# Shaping a nanobody against an Acinetobacter DUF4377 protein

The target is a DUF4377 domain-containing protein from Acinetobacter stercoris: MKYFIFSLLIPLTGLICTQTQASPSNNYKTVYFEIAPHTKKCTGEGTFNCLQVKELKYNHGKKVYLDKNWKSFYGNIQGFTHNPKQVNIVKLKEYKVHNPPADASSLRYELDKIIEQKSIQ

The starting binder is a nanobody: QVQLQESGGGLVQAGGSLRVSCAASGRTFSFAFMAWFRQAPGKEREFLAAMFWDGGANYGDSVRGRFTISRDYAKNSVDLQLDGLRPEDTAVYYCAAVRLLKDRSFERGKHYWGQGTQVTVSS

Folding the sequences together gives this model.
């Protein structure tokens, strides 16, 4: 290689102050919960109740439960309102929170769609 | 160890309002949720409201529409606005927090209680 680097210092001044606003990544994982009509006390004291949940996935359009028994869900599902007369299967967006505060969950859940809803008597 | 301290209780006439506050010692709003309970003599602690770390809120049926939970980032506190107070709202109001294990929303974490603040509603 036998050519010199040009000192081409054409002033690029005043050219570009495009501040690209950093958008947070919207990367999420799709998960499915079945949500029971009943709730269960989960703090050991008082009357606070947690949603009872079974995790599931779909293989070739068929439900595959990852849990045999209901388990307490200590988080929040943004956009979901629990109804004690319904069983719901919900499709959720699960986000991993980058750099969560200490002692916080690193997972956040938003309702994407109600897949199934069955009223109970 | 984390400690919770309630403040803002007192005596108020029926129909009045109070604001109770819960401050955590240290620098954390990092609990899975912070919640308000109350306990009248001879009764179990009753859930009033919860504030999740993601900004979600839930309310107990007895106080829905009258009480409002909020977060004050400047004061590092979780507050409960008590409106339309009635004599049956007389109780000790407790703050609680629940820590979750990282990356898990299905495992019970450590639970913290404050000392309580008295709210007395006279007719």
């Amino acid at each position: 290689m036998k050519y010199f680097i040009f000192s081409l210092l054409i002033p690029l001044t005043g050219l570009i102050c495009t501040q690209t606003q950093a958008s947070p990544s919207n990367n999420y994982k799709t998960v499915y919960f079945e949500i029971a009509p009943h709730t269960k006390k989960c703090t050991g004291e008082g009357t606070f109740n947690c949603l009872q949940v079974k995790e599931l996935k779909y293989n070739h359009g068929k439900k595959v439960y990852l849990d045999k028994n209901w388990k307490s869900f200590y988080g929040n599902i943004q956009g979901f309102t629990h109804n004690p007369k319904q069983v719901n299967i919900v499709k959720l967006k699960e986000y991993k929170v980058h750099n969560p505060p200490a002692d916080a969950s690193s997972l956040r859940y938003e309702l994407d769609k109600i897949i199934e809803q069955k009223s109970i008597q | 160890q984390v400690q919770l301290q309630e403040s803002g209780g007192g005596l108020v006439q029926a129909g009045g309002s109070l604001r109770v506050s819960c401050a955590a010692s240290g620098r954390t709003f990092s609990f899975a949720f912070m919640a308000w309970f109350r306990q009248a003599p001879g009764k179990e602690r009753e859930f009033l409201a919860a504030m999740f770390w993601d900004g979600g809120a839930n309310y107990g049926d007895s106080v829905r529409g009258r009480f409002t939970i909020s977060r004050d980032y400047a004061k590092n506190s979780v507050d409960l606005q008590l409106d339309g107070l009635r004599p049956e709202d007389t109780a000790v109001y407790y703050c609680a927090a629940v820590r979750l294990l990282k990356d898990r929303s299905f495992e019970r974490g450590k639970h913290y209680w404050g000392q309580g603040t008295q709210v007395t509603v006279s007719s």

Residues are numbered sequentially along each chain, without antibody numbering. The site mixes strands and loops. The target's K41 to F48 loop meets the nanobody's framework and CDR1, while CDR2 reaches target N76, Q78 and R108. CDR3 lies along target F73 and Y74, beside a patch made of the target's F33, V53, E55 and K71.

All structures here, and all verdicts on whether a swap helps, hurts or preserves binding, are computed rather than measured. Each variant is built on and compared with the best design so far, called the template.

## CDR3 and the neighboring loops

It seems from the prediction that the F106Y variant binds more strongly than the starting design. In CDR3, F106 packs against target F33, V53, E55, K71 and F73, of which the tyrosine keeps only F73. The binder's S105 and R108 lose hold of target Y74, while its E44 and F47 gain contact with target T47, and its E107 with target K71. This reshuffle doesn't clearly explain the gain. F106Y joins the template.

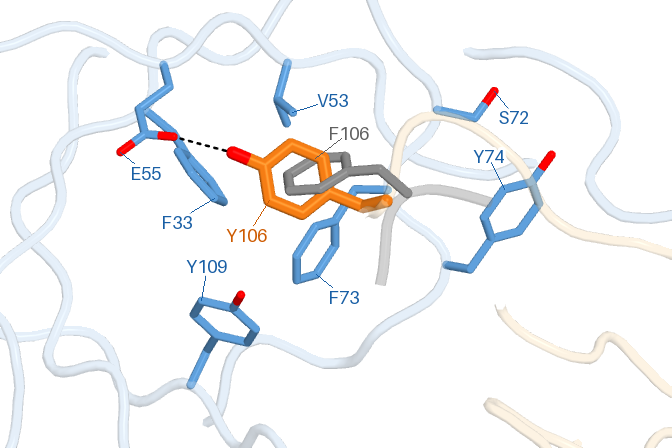
F106Y near target F33, V53, E55 and F73, with the old side chain in gray, the new one in orange and target residues in blue. In every panel, a dashed line is a polar contact in that particular model; the discussion ignores those that don't recur across predictions.

Now, when it comes to F33L in CDR1, predicted binding gets much worse. The binder's F33 rests against target C42, T43, F48 and Y74, linking two loops of the site. With leucine, no reliable pose emerges. Leucine is hydrophobic too, so the ring's size and flat shape probably matter.

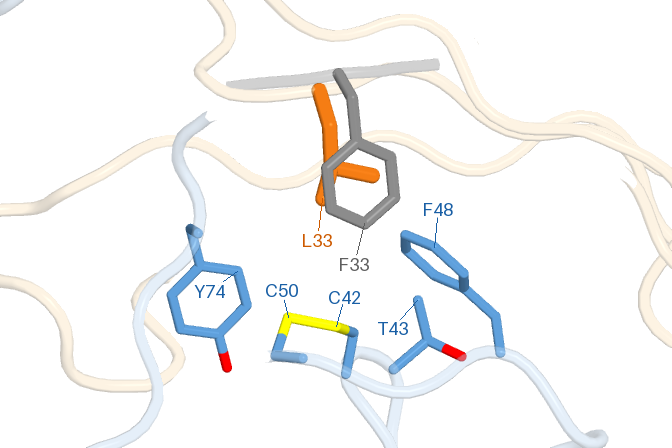
F33L with target C42, T43, F48 and Y74.

Binding-wise, the variant with G56T in CDR2 and E107F in CDR3 is predicted to be greatly improved. E107 forms a salt bridge with target K71 but sits near the like charge of target D67. Phenylalanine removes that repulsion and packs against target F33, V53, E55, K71 and F73, the patch F106 originally covered. T56 only grazes target N76, where glycine had no stable contact. The ring looks the likelier cause, though this pair can't separate the two. Both swaps are carried forward.

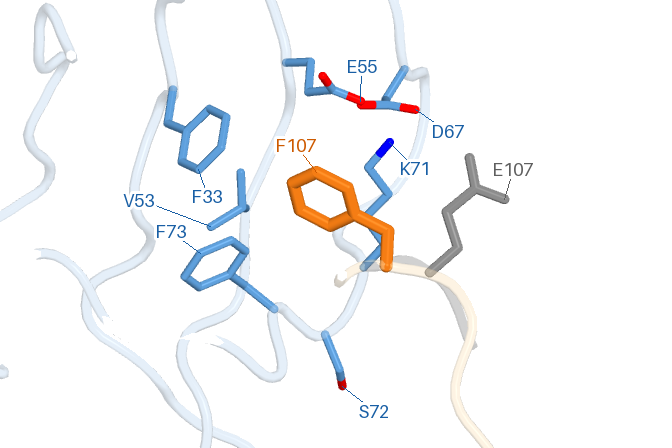
E107F with target F33, V53, E55, D67, K71 and F73.

In the variant combining S30G in CDR1 with D103I and S105D in CDR3, modelled recognition of the target is better. G30, like the serine before it, just brushes target D103. I103 comes lightly against target S105, where the aspartate had no stable partner, and binder position 105 has none before or after. Meanwhile, the binder's D54 and T56 gain packing on target R108 and Q78, and its N58 hydrogen-bonds to target N76. The benefit may be indirect, and no single swap can claim it. All three enter the template.

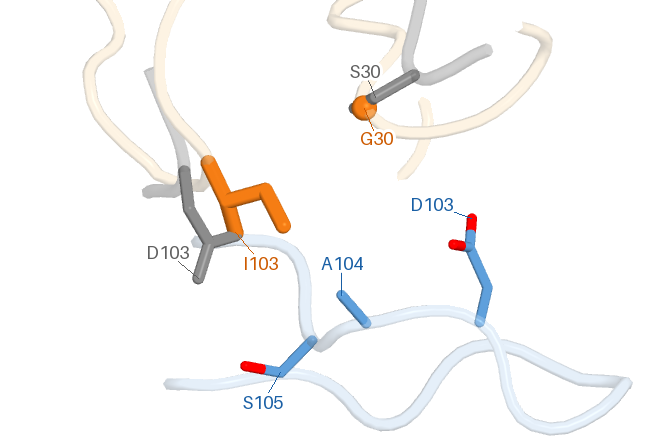
S30G and D103I beside target D103, A104 and S105.

## The aromatic core of the interface

Status of F33M with Y106S and F107E: predicted affinity is far below the template's. In the template, Y106 lies against target F73, G75, L107 and Y109, hydrogen-bonding to the backbones of target Y74 and L107. Serine gives all this up and merely skims target N69. E107 finds no stable partner, M33 trades target T43 for Y74, and the pose shifts. With three rings removed together, the blame can't be divided.

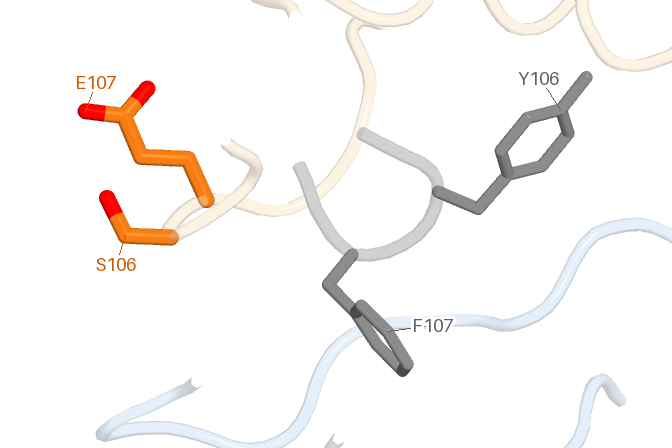
Y106S and F107E, with the old binder laid onto the new pose and no target residue near enough to draw.

It seems that the F107V variant binds much less strongly than the template in the model. Valine still reaches target K71 and F73, but loses the target's F33, V53 and E55. CDR2 also loses packing on target Q78 and R108. A small hydrophobic side chain is apparently too short to cover this patch.

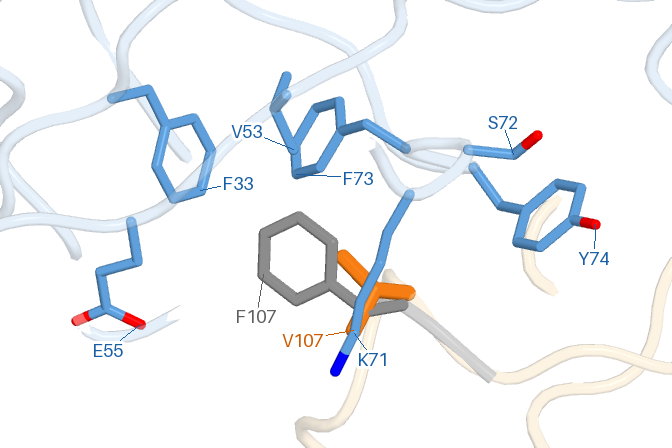
F107V with target F33, V53, E55, K71 and F73.

When it comes to F33A, computed binding gets much worse. The template's ring touches target C42, T43 and F48, while alanine keeps only F48. The pose shifts, and framework residues E44 and R45 lose packing on target T47 and E45. Together with the leucine result, this suggests that the ring helps seat the nanobody on that loop.

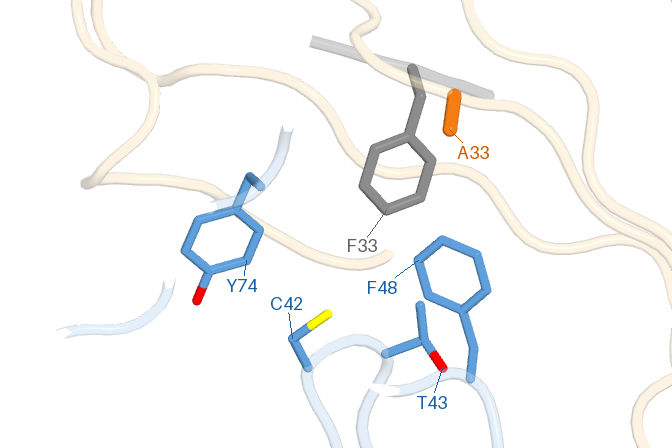
F33A with target C42, T43, F48 and Y74.

Binding-wise, the variant with F52M in CDR2 and F107D is predicted to be severely impaired. F52 packs against target F48, G75 and N76, and methionine keeps just G75. Aspartate at 107 retains only target K71, placing a short, charged group where a ring had been. Either loss could matter, and the methionine's share is unknown.

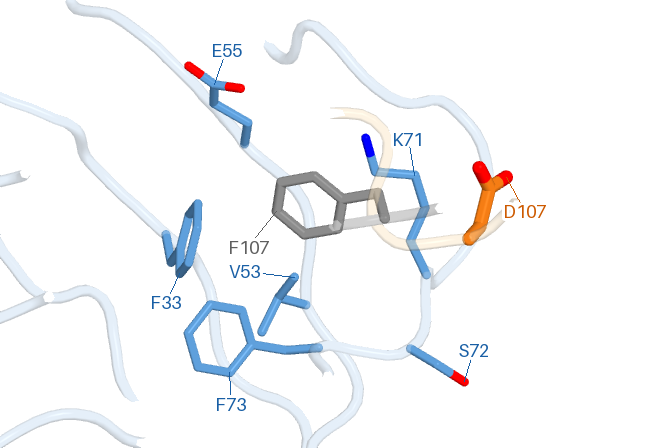
F107D with target F33, V53, E55, K71 and F73.

## CDR3 along target F73 to G75

In the Y106T variant, predicted recognition of the target is poorer. Threonine keeps the backbone hydrogen bond with target Y74 and packs on target F73 and Y74. It loses the tyrosine's contacts with target G75, L107 and Y109, including the hydrogen bond to the L107 backbone. The main chain can evidently pair without the ring, but the longer reach seems to add something.

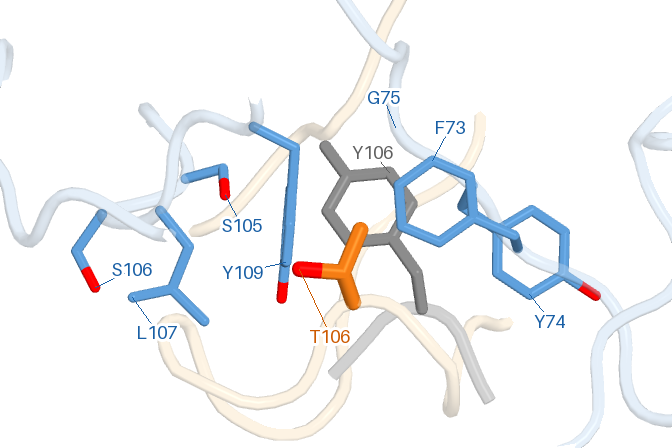
Y106T with target F73, Y74, G75, L107 and Y109.

Status of Y106D: computed affinity is diminished versus the template. Aspartate also keeps target F73 and the backbone bond with Y74, and it makes new hydrogen bonds to target S105 and Y109. However, its packing on target G75, L107 and Y109 is gone, and CDR2's contacts rearrange. The new polar bonds apparently don't repay the loss of a broad aromatic surface.

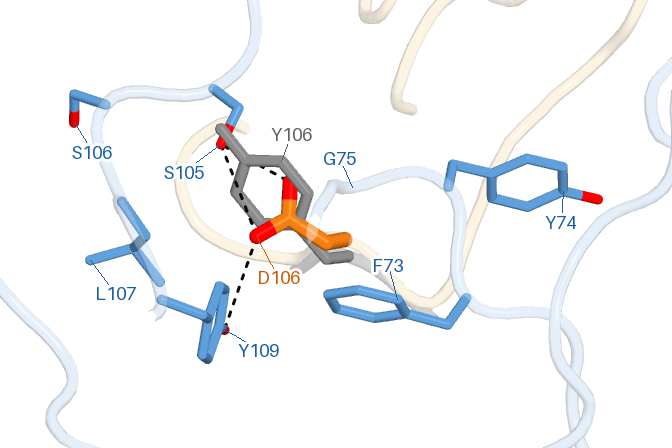
Y106D with target F73, Y74, S105, L107 and Y109.

It seems from the modelling that the variant with V98P and Y106W, both in CDR3, binds far less strongly than the template. V98 ordinarily packs against target Y74, close to where Y106 sits, but this variant yields no trustworthy pose. Proline may distort the loop, or tryptophan may be too bulky. The pair doesn't tell us which.

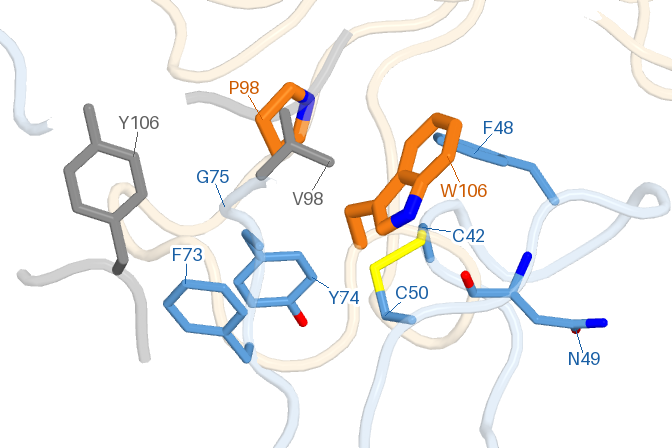
V98P and Y106W laid onto the template's pose, near target F48, F73, Y74 and G75.

## Around target Y74 and the rim of the site

Now, when it comes to F29Y and A32Y in CDR1 plus G109S in CDR3, predicted binding gets much worse. In the template, A32 packs against target Y74, G109 grazes the same residue, and F29 brushes target D103. No convincing pose is found for the variant. Enlarging two small residues beside Y74 could crowd it, though no swap is tested alone.

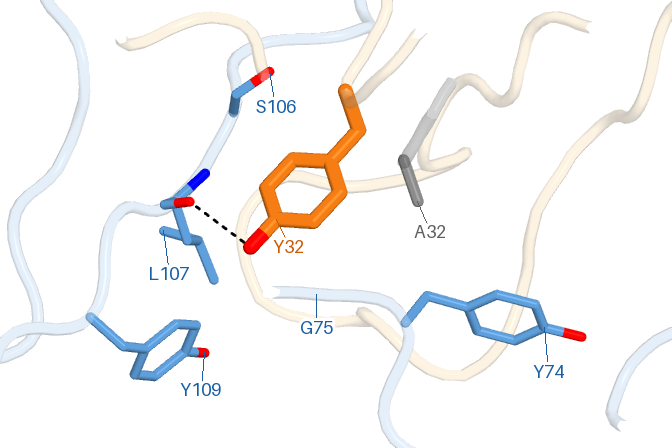
A32Y with target Y74, G75, S106, L107 and Y109.

Binding-wise, the F29S and T56V variant is predicted to be about unchanged. Position 29 stays in glancing contact with target D103. Valine resembles threonine in shape but lacks its hydroxyl, so the hydrogen bond to target N76 disappears and the contact with target Q78 loosens. The binder's W53 gains a hydrogen bond to target D103. Both positions look tolerant, unless the effects cancel. The template stays as it is.

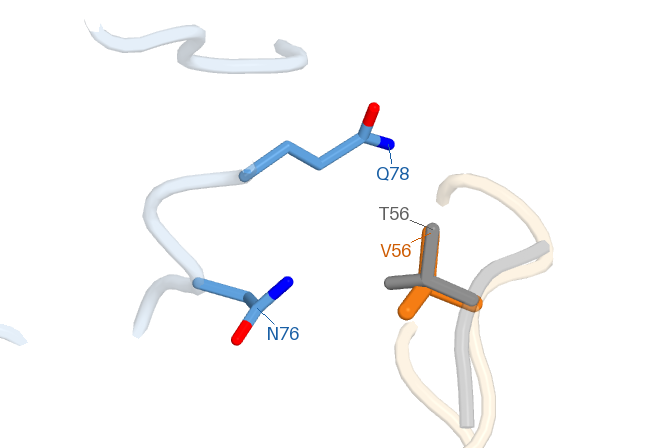
T56V beside target N76 and Q78.

In the variant with F29Y and the CDR3 swap L100I, modelled recognition is poorer. Y29 touches target D103 as lightly as phenylalanine does, and I100 loses leucine's faint contact with target Y74. Further off, the binder's T56 loses its packing on target Q78, and its N58 no longer bonds to target N76. The small local changes don't readily explain the drop.

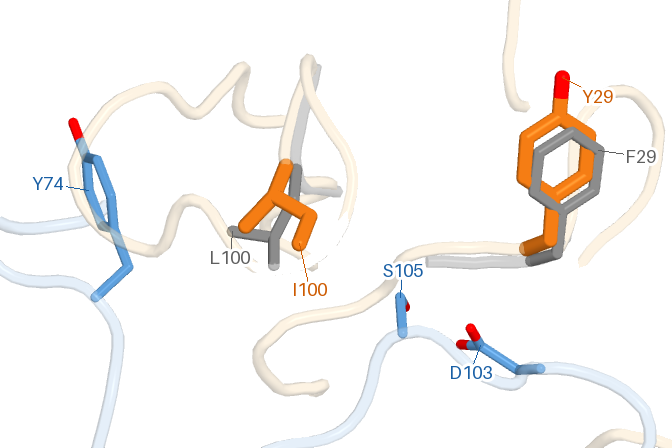
F29Y and L100I with target Y74, D103 and S105.

## CDR3 and the patch beside target K71

Status of F107E: predicted affinity is sharply diminished versus the template. This swap restores the starting residue and leaves everything else in place. Glutamate packs only against target K71, giving up the target's F33, V53, E55 and F73. That isolates the value of the phenylalanine in this template: despite its charged residues, the patch seems to reward broad packing over an acidic partner for the lysine.

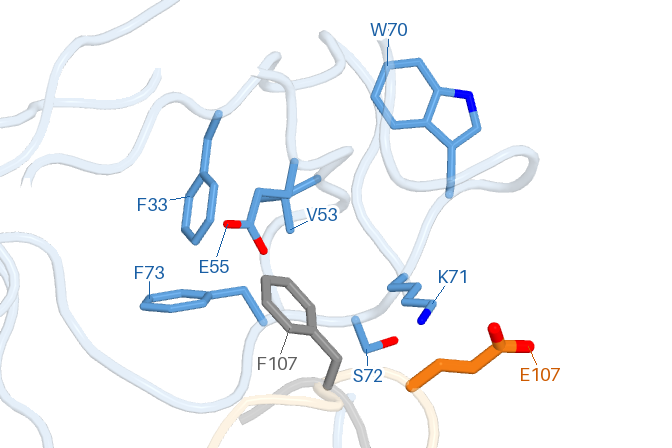
F107E with target F33, V53, E55, K71 and F73.

It seems that the variant with A32D, I103D and F107Q binds much less strongly than the template, by prediction. No dependable pose emerges. The swaps put a charge where A32 meets target Y74, restore an acid where I103 skims target S105, and remove the ring at 107. That last change fits the other losses at this position, but all three could contribute.

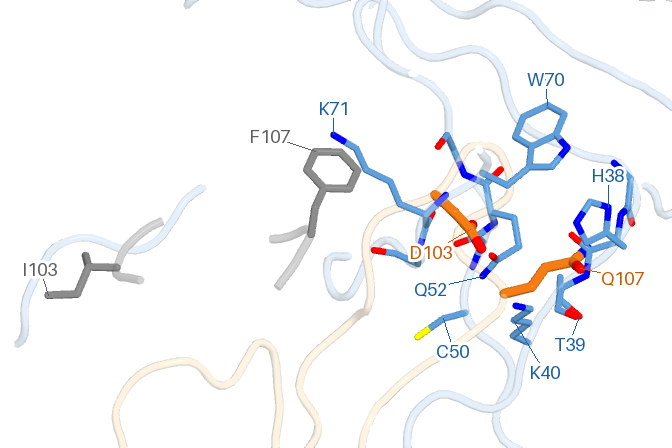
F107Q and I103D laid onto the template's pose, near target V53, W70, K71 and S72.

## The whole interface

The best design overall carries S30G, G56T, D103I, S105D, F106Y and E107F. It is predicted to bind far better than the start, with a confidently modelled interface: QVQLQESGGGLVQAGGSLRVSCAASGRTFGFAFMAWFRQAPGKEREFLAAMFWDGTANYGDSVRGRFTISRDYAKNSVDLQLDGLRPEDTAVYYCAAVRLLKIRDYFRGKHYWGQGTQVTVSS

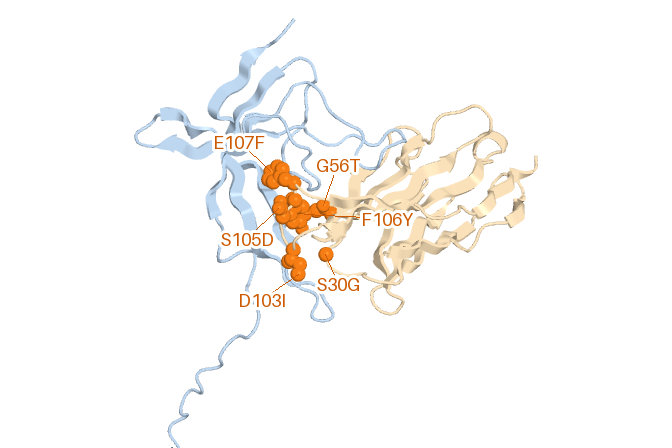
The final complex, with the target in pale blue, the binder in pale orange and side chains that differ from the start as orange spheres.

The predictions favor a binder with well-placed aromatic rings. Position 107 does best with phenylalanine spanning target F33, V53, E55, K71 and F73, and valine or glutamate costs a great deal. Position 33 favors phenylalanine against target C42, T43 and F48, with leucine and alanine both falling far short. At 106, tyrosine beats phenylalanine, threonine and aspartate, combining backbone pairing at target Y74 with reach to target L107 and Y109.

Around these, the best model has framework residues E44, R45, F47 and W113 holding the target's K41 to F48 loop, and F52, T56 and N58 meeting target N76. Binder positions 29 and 56 appear to allow some variation. The predictions argue against shrinking the key rings or replacing them with acids. More tentatively, since these swaps come only in combinations, they also discourage bulk or charge at 32, proline at 98 and tryptophan at 106.